Interviewer: How does a helical binder hold a surface where exposed aromatic and aliphatic side chains sit among charges? That is the problem at this site on Carboxydocella glutaredoxin.

The target: MDKKFKITVYSKENCCLCDKAKAIIDRVKRYWELEVEEVDITMDPQLFELYKEKIPVVAIDGEPIFFGKISELWLKRELARRGE

The starting binder: SEQMVLDMIDRMVDRQIEIMSIVEDFANRIQDYIDEQRRRNGNGQGPLGGLLRRLERIRDMLRDRPDRIFFLTIRIARRLKRFVRRIFARLRQ

Backbone model:
């Protein structure tokens, strides 16, 4: 039985890499049960300062794991590792 | 030690994924081209539309092979880890 994961995407408007990350996560949903939330970092000054140079940030169950250019293969690898 | 062998299996999986990422990069470049053309020209029906649909098929083929290899690799690695754990459990008895 596959483990469910919460995926948080820290992003902002007009972010090409953020759009690509969301498309990757949508494809991965075909293989895992994912609860996906998007967080706009411009709405929180703390998040903005933390992630403004690193977006998109993809966190799995609250832990930031991937930054910037997101790899579908490495995302799937990490989900498979956590599902062991 | 048991953990050293399990870690070696994980490193071998990660090495396989590094190799597979080359094909992933190529599929992503095709996707970028498709996205740019649709942004400029829309989803036209003429010869450009036919070309883009053919490129989408190529992209899907390039993504399908890494998906197959990925899940096979994970399945084999999980089976190997279960075997290693069973051996070390017997050695502790």
């Amino acid at each position: 039985m596959d483990k469910k994961f919460k995926i948080t995407v820290y992003s902002k408007e007009n972010c090409c890499l953020c759009d690509k990350a969301k498309a990757i996560i949508d494809r991965v949903k075909r293989y895992w049960e994912l609860e996906v939330e998007e967080v706009d970092i411009t709405m929180d000054p703390q998040l903005f300062e933390l992630y403004k140079e690193k977006i998109p940030v993809v966190a799995i169950d609250g832990e930031p794991i991937f930054f910037g250019k997101i790899s579908e293969l490495w995302l799937k690898r990490e989900l498979a590792r956590r599902g062991e | 030690s048991e953990q050293m062998v399990l870690d070696m299996i994980d490193r071998m999986v990660d090495r396989q994924i590094e190799i597979m990422s080359i094909v992933e990069d190529f599929a992503n470049r095709i996707q970028d081209y498709i996205d740019e053309q649709r942004r400029r020209n829309g989803n036209g029906q003429g010869p450009l539309g036919g070309l883009l649909r053919r490129l989408e098929r190529i992209r899907d083929m390039l993504r399908d092979r890494p998906d197959r290899i990925f899940f096979l690799t994970i399945r084999i690695a999980r089976r190997l880890k279960r075997f290693v754990r069973r051996i070390f459990a017997r050695l502790r008895q």

Designer: All structures and effects here are computed, not measured. Edited residues are the binder's, and the partners they touch are the target's. Each variant is compared with the reference, the best design so far.

Interviewer: Asp32 forms a salt bridge with Lys20, and Phe71 rests against Tyr31 and Trp32. What do p.Asp32Trp and p.Phe71Gln do to the complex's strength?

Designer: They weaken it greatly in the prediction. The new tryptophan leans on Lys20 without pairing charges, and glutamine only grazes Tyr31. Either lost interaction could be responsible.

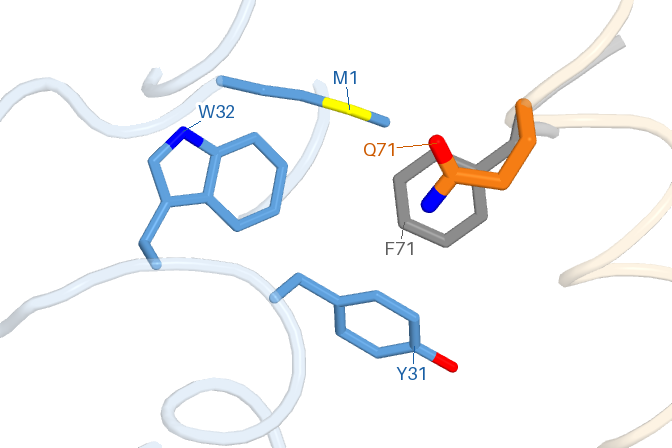
p.Phe71Gln near Tyr31 and Trp32, with the old side chain gray, the new orange and target residues blue. Here and below, any dashes link polar atoms that lie close in one sampled model; some don't hold up in repeat predictions, and the text doesn't count them.

Interviewer: Asp10 pairs with Arg77, Ile17 contacts Trp74 and Arg77, and Glu24 hydrogen-bonds to Ser71 and the neighboring backbone. Are p.Asp10Glu, p.Ile17Trp and p.Glu24Met affinity-enhancing or affinity-reducing?

Designer: Expected to be sharply reducing. No reliable binding arrangement emerges, so crowding by tryptophan is only a guess.

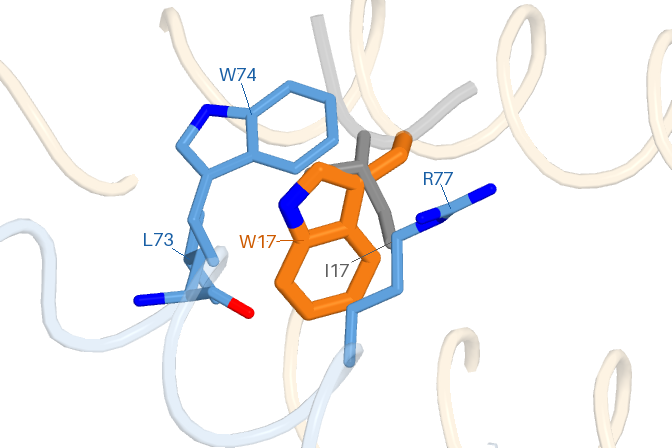
p.Ile17Trp beside target Leu73, Trp74 and Arg77.

Interviewer: Asp14 pairs with Arg77 and Arg81, while Phe70 lies against Trp32, Lys76 and Arg77. Would p.Asp14Glu, p.Glu24Asp and p.Phe70Pro strengthen the grip?

Designer: No, the predicted grip is far weaker, and the binder's placement is uncertain. Proline removes an aromatic ring and may disrupt the second helix.

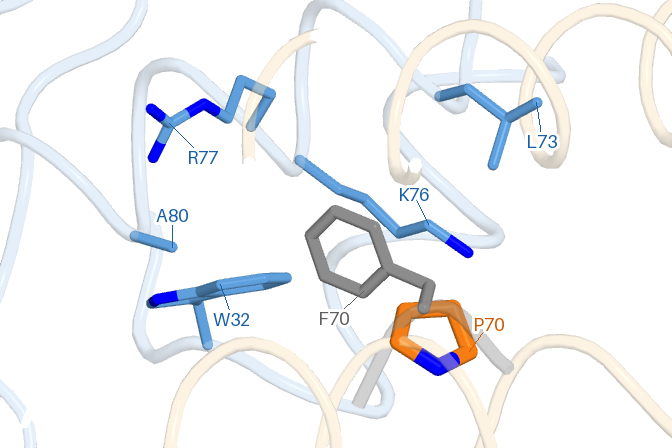
p.Phe70Pro overlaid on the earlier pose, near target Trp32, Lys76 and Arg77.

Interviewer: Ile17 and Phe70 both touch Arg77. Would p.Ile17Leu with p.Phe70Trp be a gain or a loss?

Designer: A large predicted loss. Leucine keeps isoleucine's partners and tryptophan adds Ala80, so the contacts don't explain it.

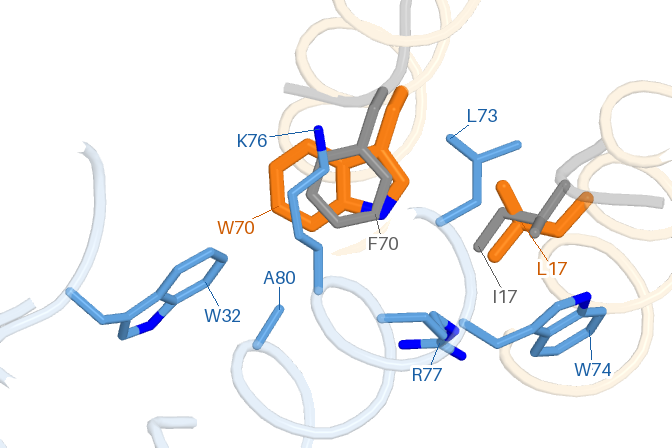
p.Ile17Leu and p.Phe70Trp around target Trp74, Arg77 and Ala80.

Interviewer: Any benefit from p.Ile17Val, next to Trp74, with p.Glu24Phe, at the hydrogen bonds to Ser71 and the backbone?

Designer: No predicted benefit, no harm. Valine also reaches Leu73, and phenylalanine settles against Glu72 and Leu73. Packing, and removing an acid near Glu72, may offset the lost hydrogen bonds.

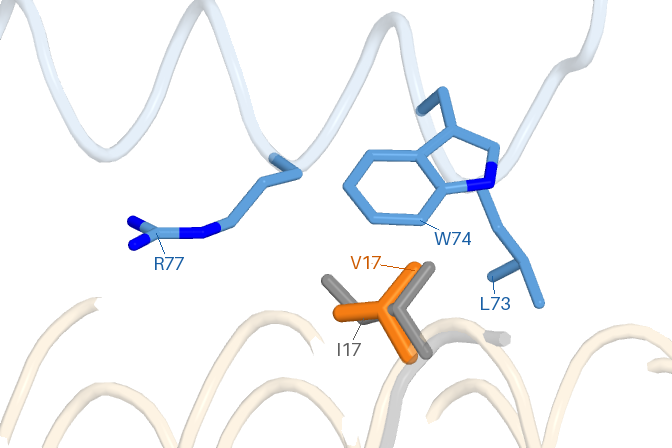
p.Ile17Val among target Leu73, Trp74 and Arg77.

Interviewer: Arg63 sits near the like-charged Arg27. What does p.Arg63Gly do alongside p.Glu24His, by Ser71, and p.Phe71Arg, by Tyr31 and Trp32?

Designer: The modelled complex is much weaker. Histidine touches only Leu73, and glycine and arginine find no lasting partner. Lost aromatic packing plausibly contributes.

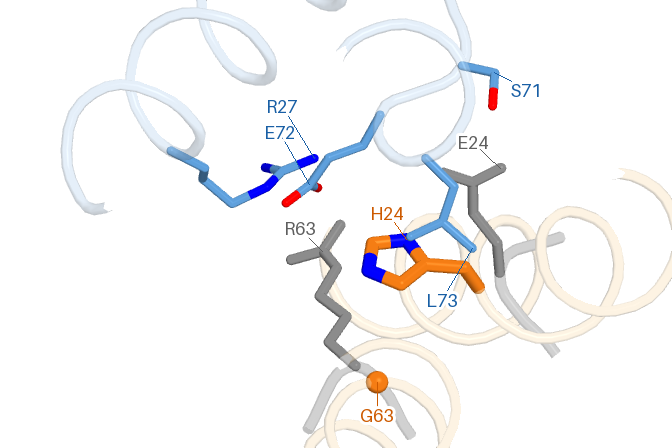
p.Glu24His and p.Arg63Gly with target Arg27, Ser71 and Leu73.

Interviewer: Is p.Arg63Gln, near Arg27, with p.Phe70Trp, against Lys76 and Arg77, enhancing or reducing?

Designer: Expected to be strongly reducing. Glutamine has no stable contact. Tryptophan adds Leu73 and Ala80, but binder Phe71 loses Trp32 and binder Ile74 loses Ala80. The larger ring may displace its neighbors.

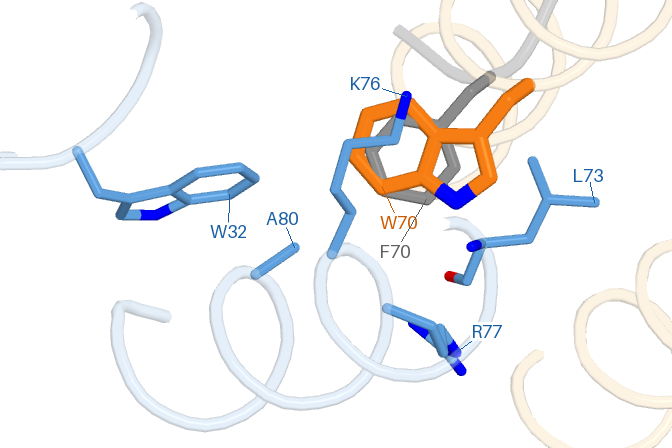
p.Phe70Trp with target Trp32, Leu73 and Ala80.

Interviewer: Pro66 has no regular partner, Asp32 pairs with Lys20, and Phe70 touches Trp32, Lys76 and Arg77. Would p.Asp32Asn, p.Pro66Arg and p.Phe70His tighten the grip?

Designer: No, it loosens greatly in the model. Asparagine hydrogen-bonds to Lys20, and arginine pairs with Glu72 but approaches positive Lys76. Histidine trades Trp32 for Leu73, and may be too polar here.

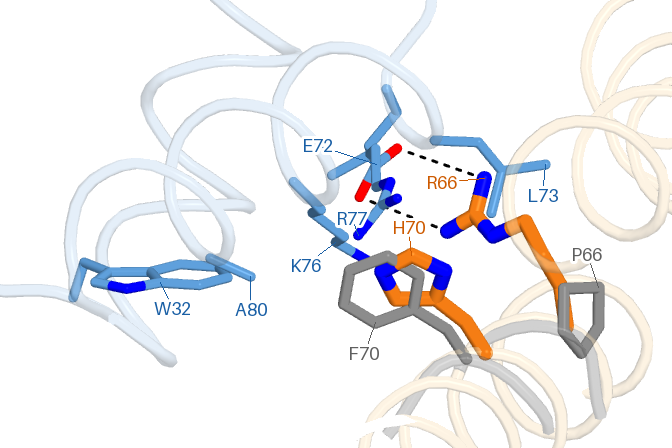
p.Pro66Arg and p.Phe70His near target Glu72, Leu73 and Lys76.

Interviewer: Asp10, Glu24 and Asp32 engage Arg77, Ser71 and Lys20, respectively. Are p.Asp10Glu, p.Glu24His and p.Asp32Gln a gain or a loss?

Designer: A large computed loss. Glu10 adds a salt bridge to Arg81, but histidine makes no hydrogen bonds and glutamine leaves Lys20. Those losses may outweigh the new pair.

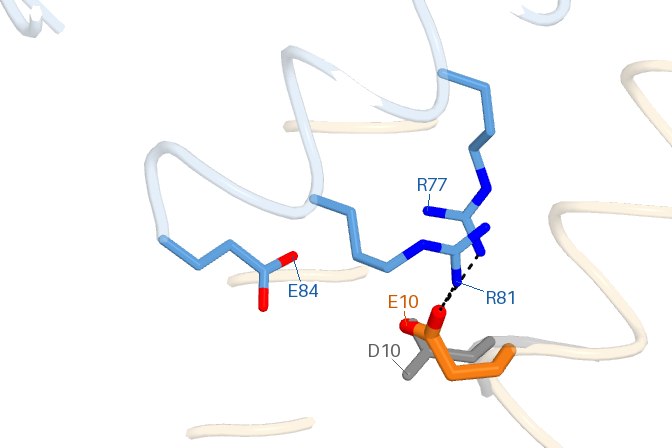
p.Asp10Glu with target Arg77, Arg81 and Glu84.

Interviewer: Ser21 just brushes Leu73, and Arg63 is near Arg27. Any benefit from p.Ser21Gln with p.Arg63Lys?

Designer: Yes, a predicted benefit, making this the reference. Glutamine hydrogen-bonds to Ser71 and rests on Leu73, while lysine has no persistent contact. Longer reach or eased repulsion could explain it, although binder Asp32 loses its salt bridge.

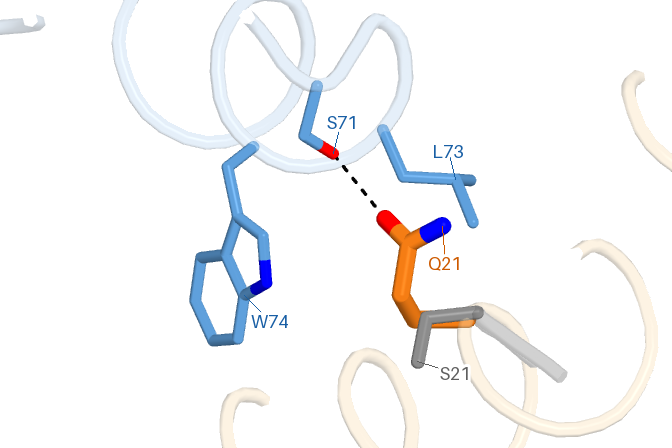
p.Ser21Gln beside target Ser71, Leu73 and Trp74.

Interviewer: Ile17 now touches Leu73, Trp74 and Arg77, and Ile87 has no partner. What do p.Ile17Val and p.Ile87Val do to binding?

Designer: Nothing notable is predicted, so neither is kept. Val17 retains all three partners and Val87 has none, suggesting the removed carbons matter little.

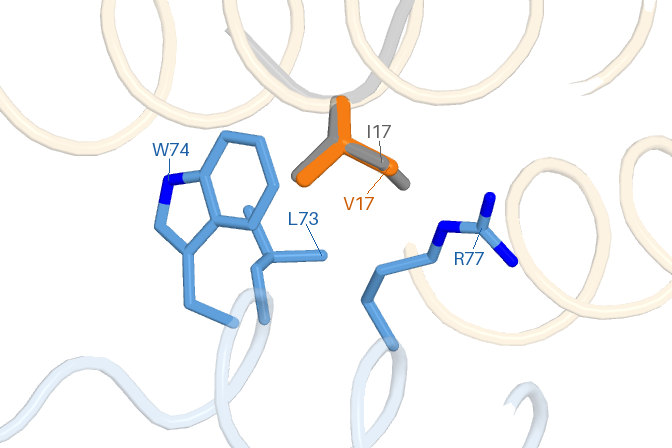
p.Ile17Val facing target Leu73, Trp74 and Arg77.

Interviewer: Ile19 has no partner, Gln21 bonds to Ser71, and Phe71 meets Tyr31 and Trp32. Are p.Ile19Ala, p.Gln21Ser and p.Phe71Asp enhancing or reducing?

Designer: Expected to be reducing. Serine loses the bond, alanine and aspartate hold nothing, and binder Asp67 loses Tyr31. A small acid probably covers that aromatic patch poorly.

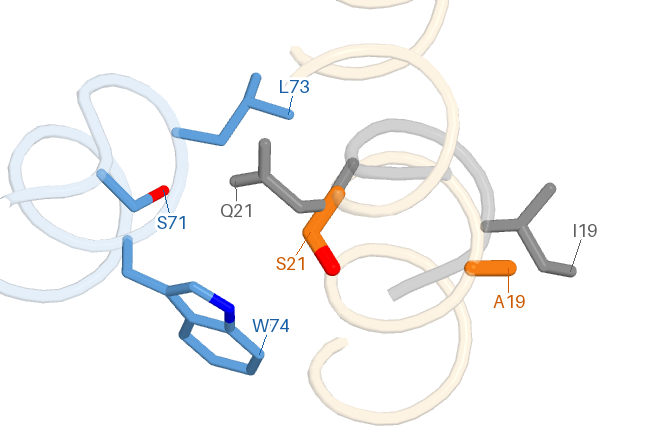
p.Gln21Ser and p.Ile19Ala with target Ser71, Leu73 and Trp74.

Interviewer: Asp14, Ile17 and Phe70 all contact Arg77. Would p.Asp14Trp, p.Ile17Asp and p.Phe70Asp strengthen the grip?

Designer: No, predicted binding falls steeply, with no trustworthy pose. Removing a salt bridge and putting charges at two nonpolar positions probably costs too much.

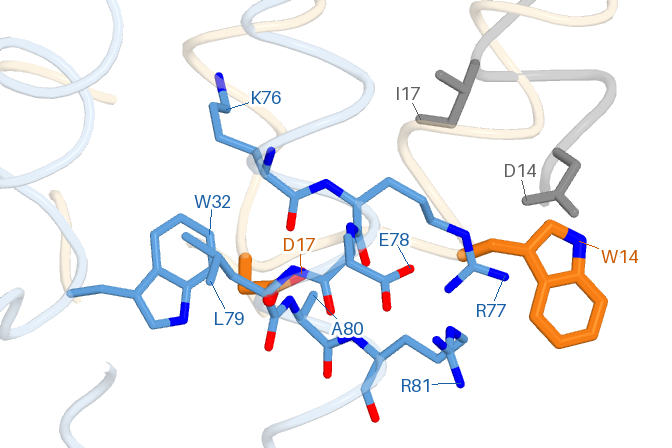
p.Asp14Trp and p.Ile17Asp superimposed on the earlier pose, near target Lys76, Arg77 and Arg81.

Interviewer: Ile17 has its three partners, while Gln31 and Pro66 have none. Would p.Ile17Val, p.Gln31Asn and p.Pro66Leu be a gain or a loss?

Designer: A predicted gain, and all three enter the reference. Valine touches only Trp74, and the others still lack partners. Binder Glu24 gains contact with Leu73, and binder Asp32 regains Lys20. Replacing proline might steady the helix, but no edit is isolated.

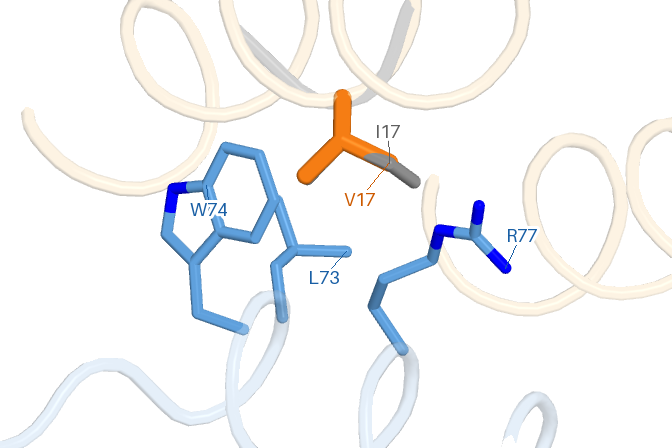
p.Ile17Val alongside target Leu73, Trp74 and Arg77.

Interviewer: Val17 touches Trp74, and Arg65 has no steady partner. Any benefit from p.Val17Ile with p.Arg65Ile?

Designer: No benefit or harm is predicted, and the reference stands. Ile17 also touches Trp74, and Ile65 holds nothing. Valine and isoleucine look interchangeable at 17.

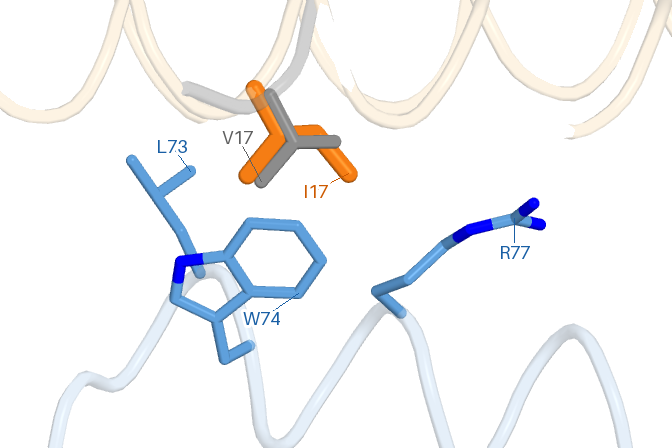
p.Val17Ile with target Leu73, Trp74 and Arg77.

Interviewer: Val13 rests on Arg77, Glu24 bonds to Leu73's backbone, and Lys81 pairs with Glu84. What do p.Val13Glu, p.Glu24Ser and p.Lys81Tyr do?

Designer: They weaken the modelled complex considerably. Glu13 pairs with Arg77 and Arg81, but binder Asp10 loses its Arg77 salt bridge, so the acids may compete. Serine and tyrosine both lose their contacts.

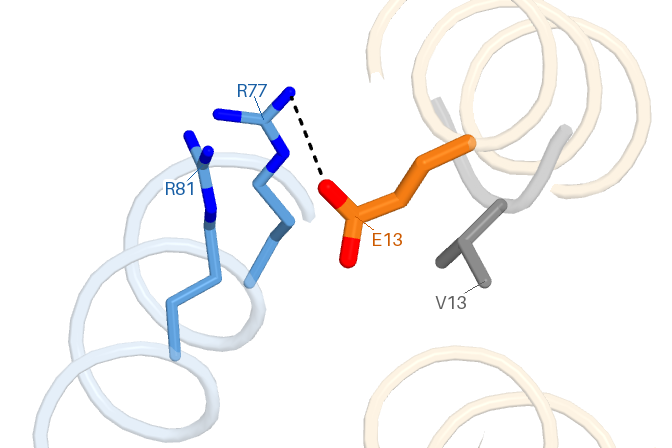
p.Val13Glu with target Arg77 and Arg81.

Interviewer: Phe71 now meets Tyr31, Trp32 and Lys76. Lys81 pairs with Glu84, which Arg85 grazes. Are p.Phe71Tyr, p.Lys81Tyr and p.Arg85Lys enhancing or reducing?

Designer: Expected to be reducing. Tyr71 hydrogen-bonds to Trp32 instead of packing against it, Tyr81 only skims Glu84, and Lys85 loses touch. The missing salt bridge may matter.

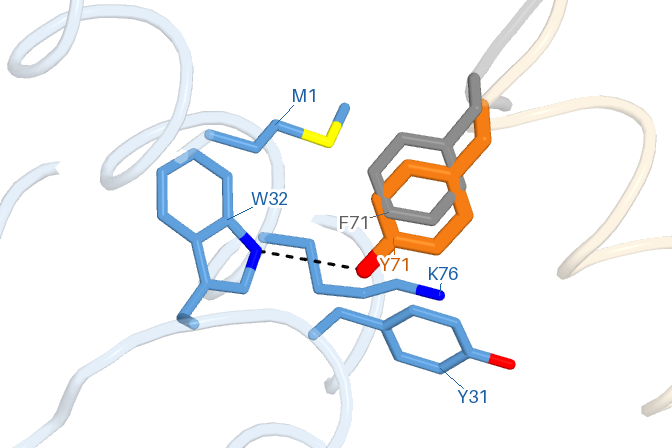
p.Phe71Tyr among target Tyr31, Trp32 and Lys76.

Interviewer: At that same aromatic patch and Glu84 salt bridge, would p.Phe71Tyr with p.Lys81Gln strengthen the grip?

Designer: No, the predicted grip weakens. Tyrosine behaves as before, and glutamine hardly reaches Glu84. Both variants add a hydroxyl and remove a charge pair, so either could be the cost.

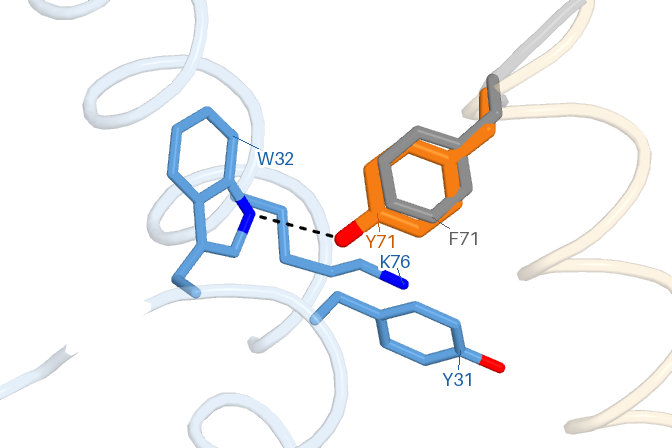
p.Phe71Tyr next to target Tyr31, Trp32 and Lys76.

Interviewer: Asp67 bonds to Tyr31 and pairs with Lys76, partners it shares with Phe71, and Asp32 pairs with Lys20. Are p.Asp32Asn, p.Asp67Gly and p.Phe71Leu a gain or a loss?

Designer: A predicted loss. Asparagine and glycine merely brush their lysines, and leucine finds no lasting contact. Being nonpolar may not suffice at 71.

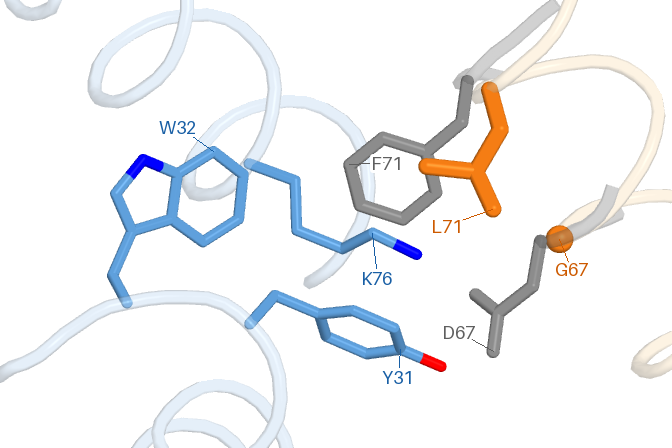
p.Asp67Gly and p.Phe71Leu near target Tyr31, Trp32 and Lys76.

Interviewer: Which design comes out best?

Designer: The reference carrying p.Ile17Val, p.Ser21Gln, p.Gln31Asn, p.Arg63Lys and p.Pro66Leu. It is predicted to bind better than the start, with a confidently modelled interface.

Its sequence: SEQMVLDMIDRMVDRQVEIMQIVEDFANRINDYIDEQRRRNGNGQGPLGGLLRRLERIRDMLKDRLDRIFFLTIRIARRLKRFVRRIFARLRQ

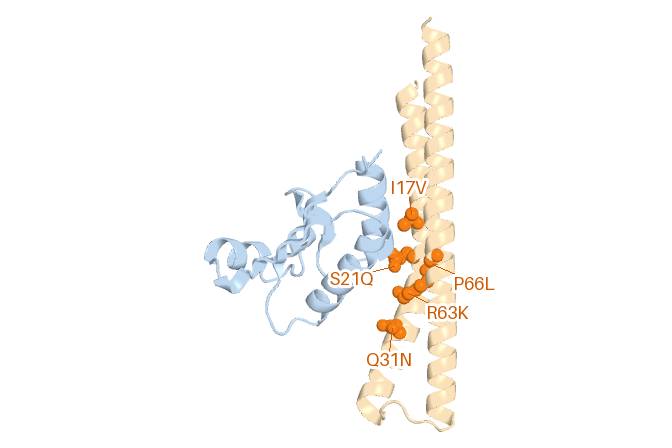
The final complex, with the target pale blue, the binder pale orange and side chains differing from the start as orange spheres.

Interviewer: What does this target want from a binder?

Designer: The predictions favor a compact nonpolar center: valine or isoleucine at binder position 17 against Trp74, Phe70 against Leu73, Lys76 and Arg77, and Phe71 against Tyr31 and Trp32. Binder Val13, Met20 and Ile74 extend that packing.

Around it, they favor binder Asp10 and Asp14 facing Arg77, Asp67 facing Tyr31 and Lys76, Lys81 facing Glu84, and Gln21 reaching Ser71. Binder Asp32 pairs with Lys20, though one improvement comes without that bridge. Position 24 accepts glutamate or, alongside Val17, phenylalanine.

Most edits come in groups, so individual blame is tentative. Still, the predictions argue against replacing Phe70 or Phe71, putting bulk or charge at 17, and adding salt bridges at the expense of existing contacts.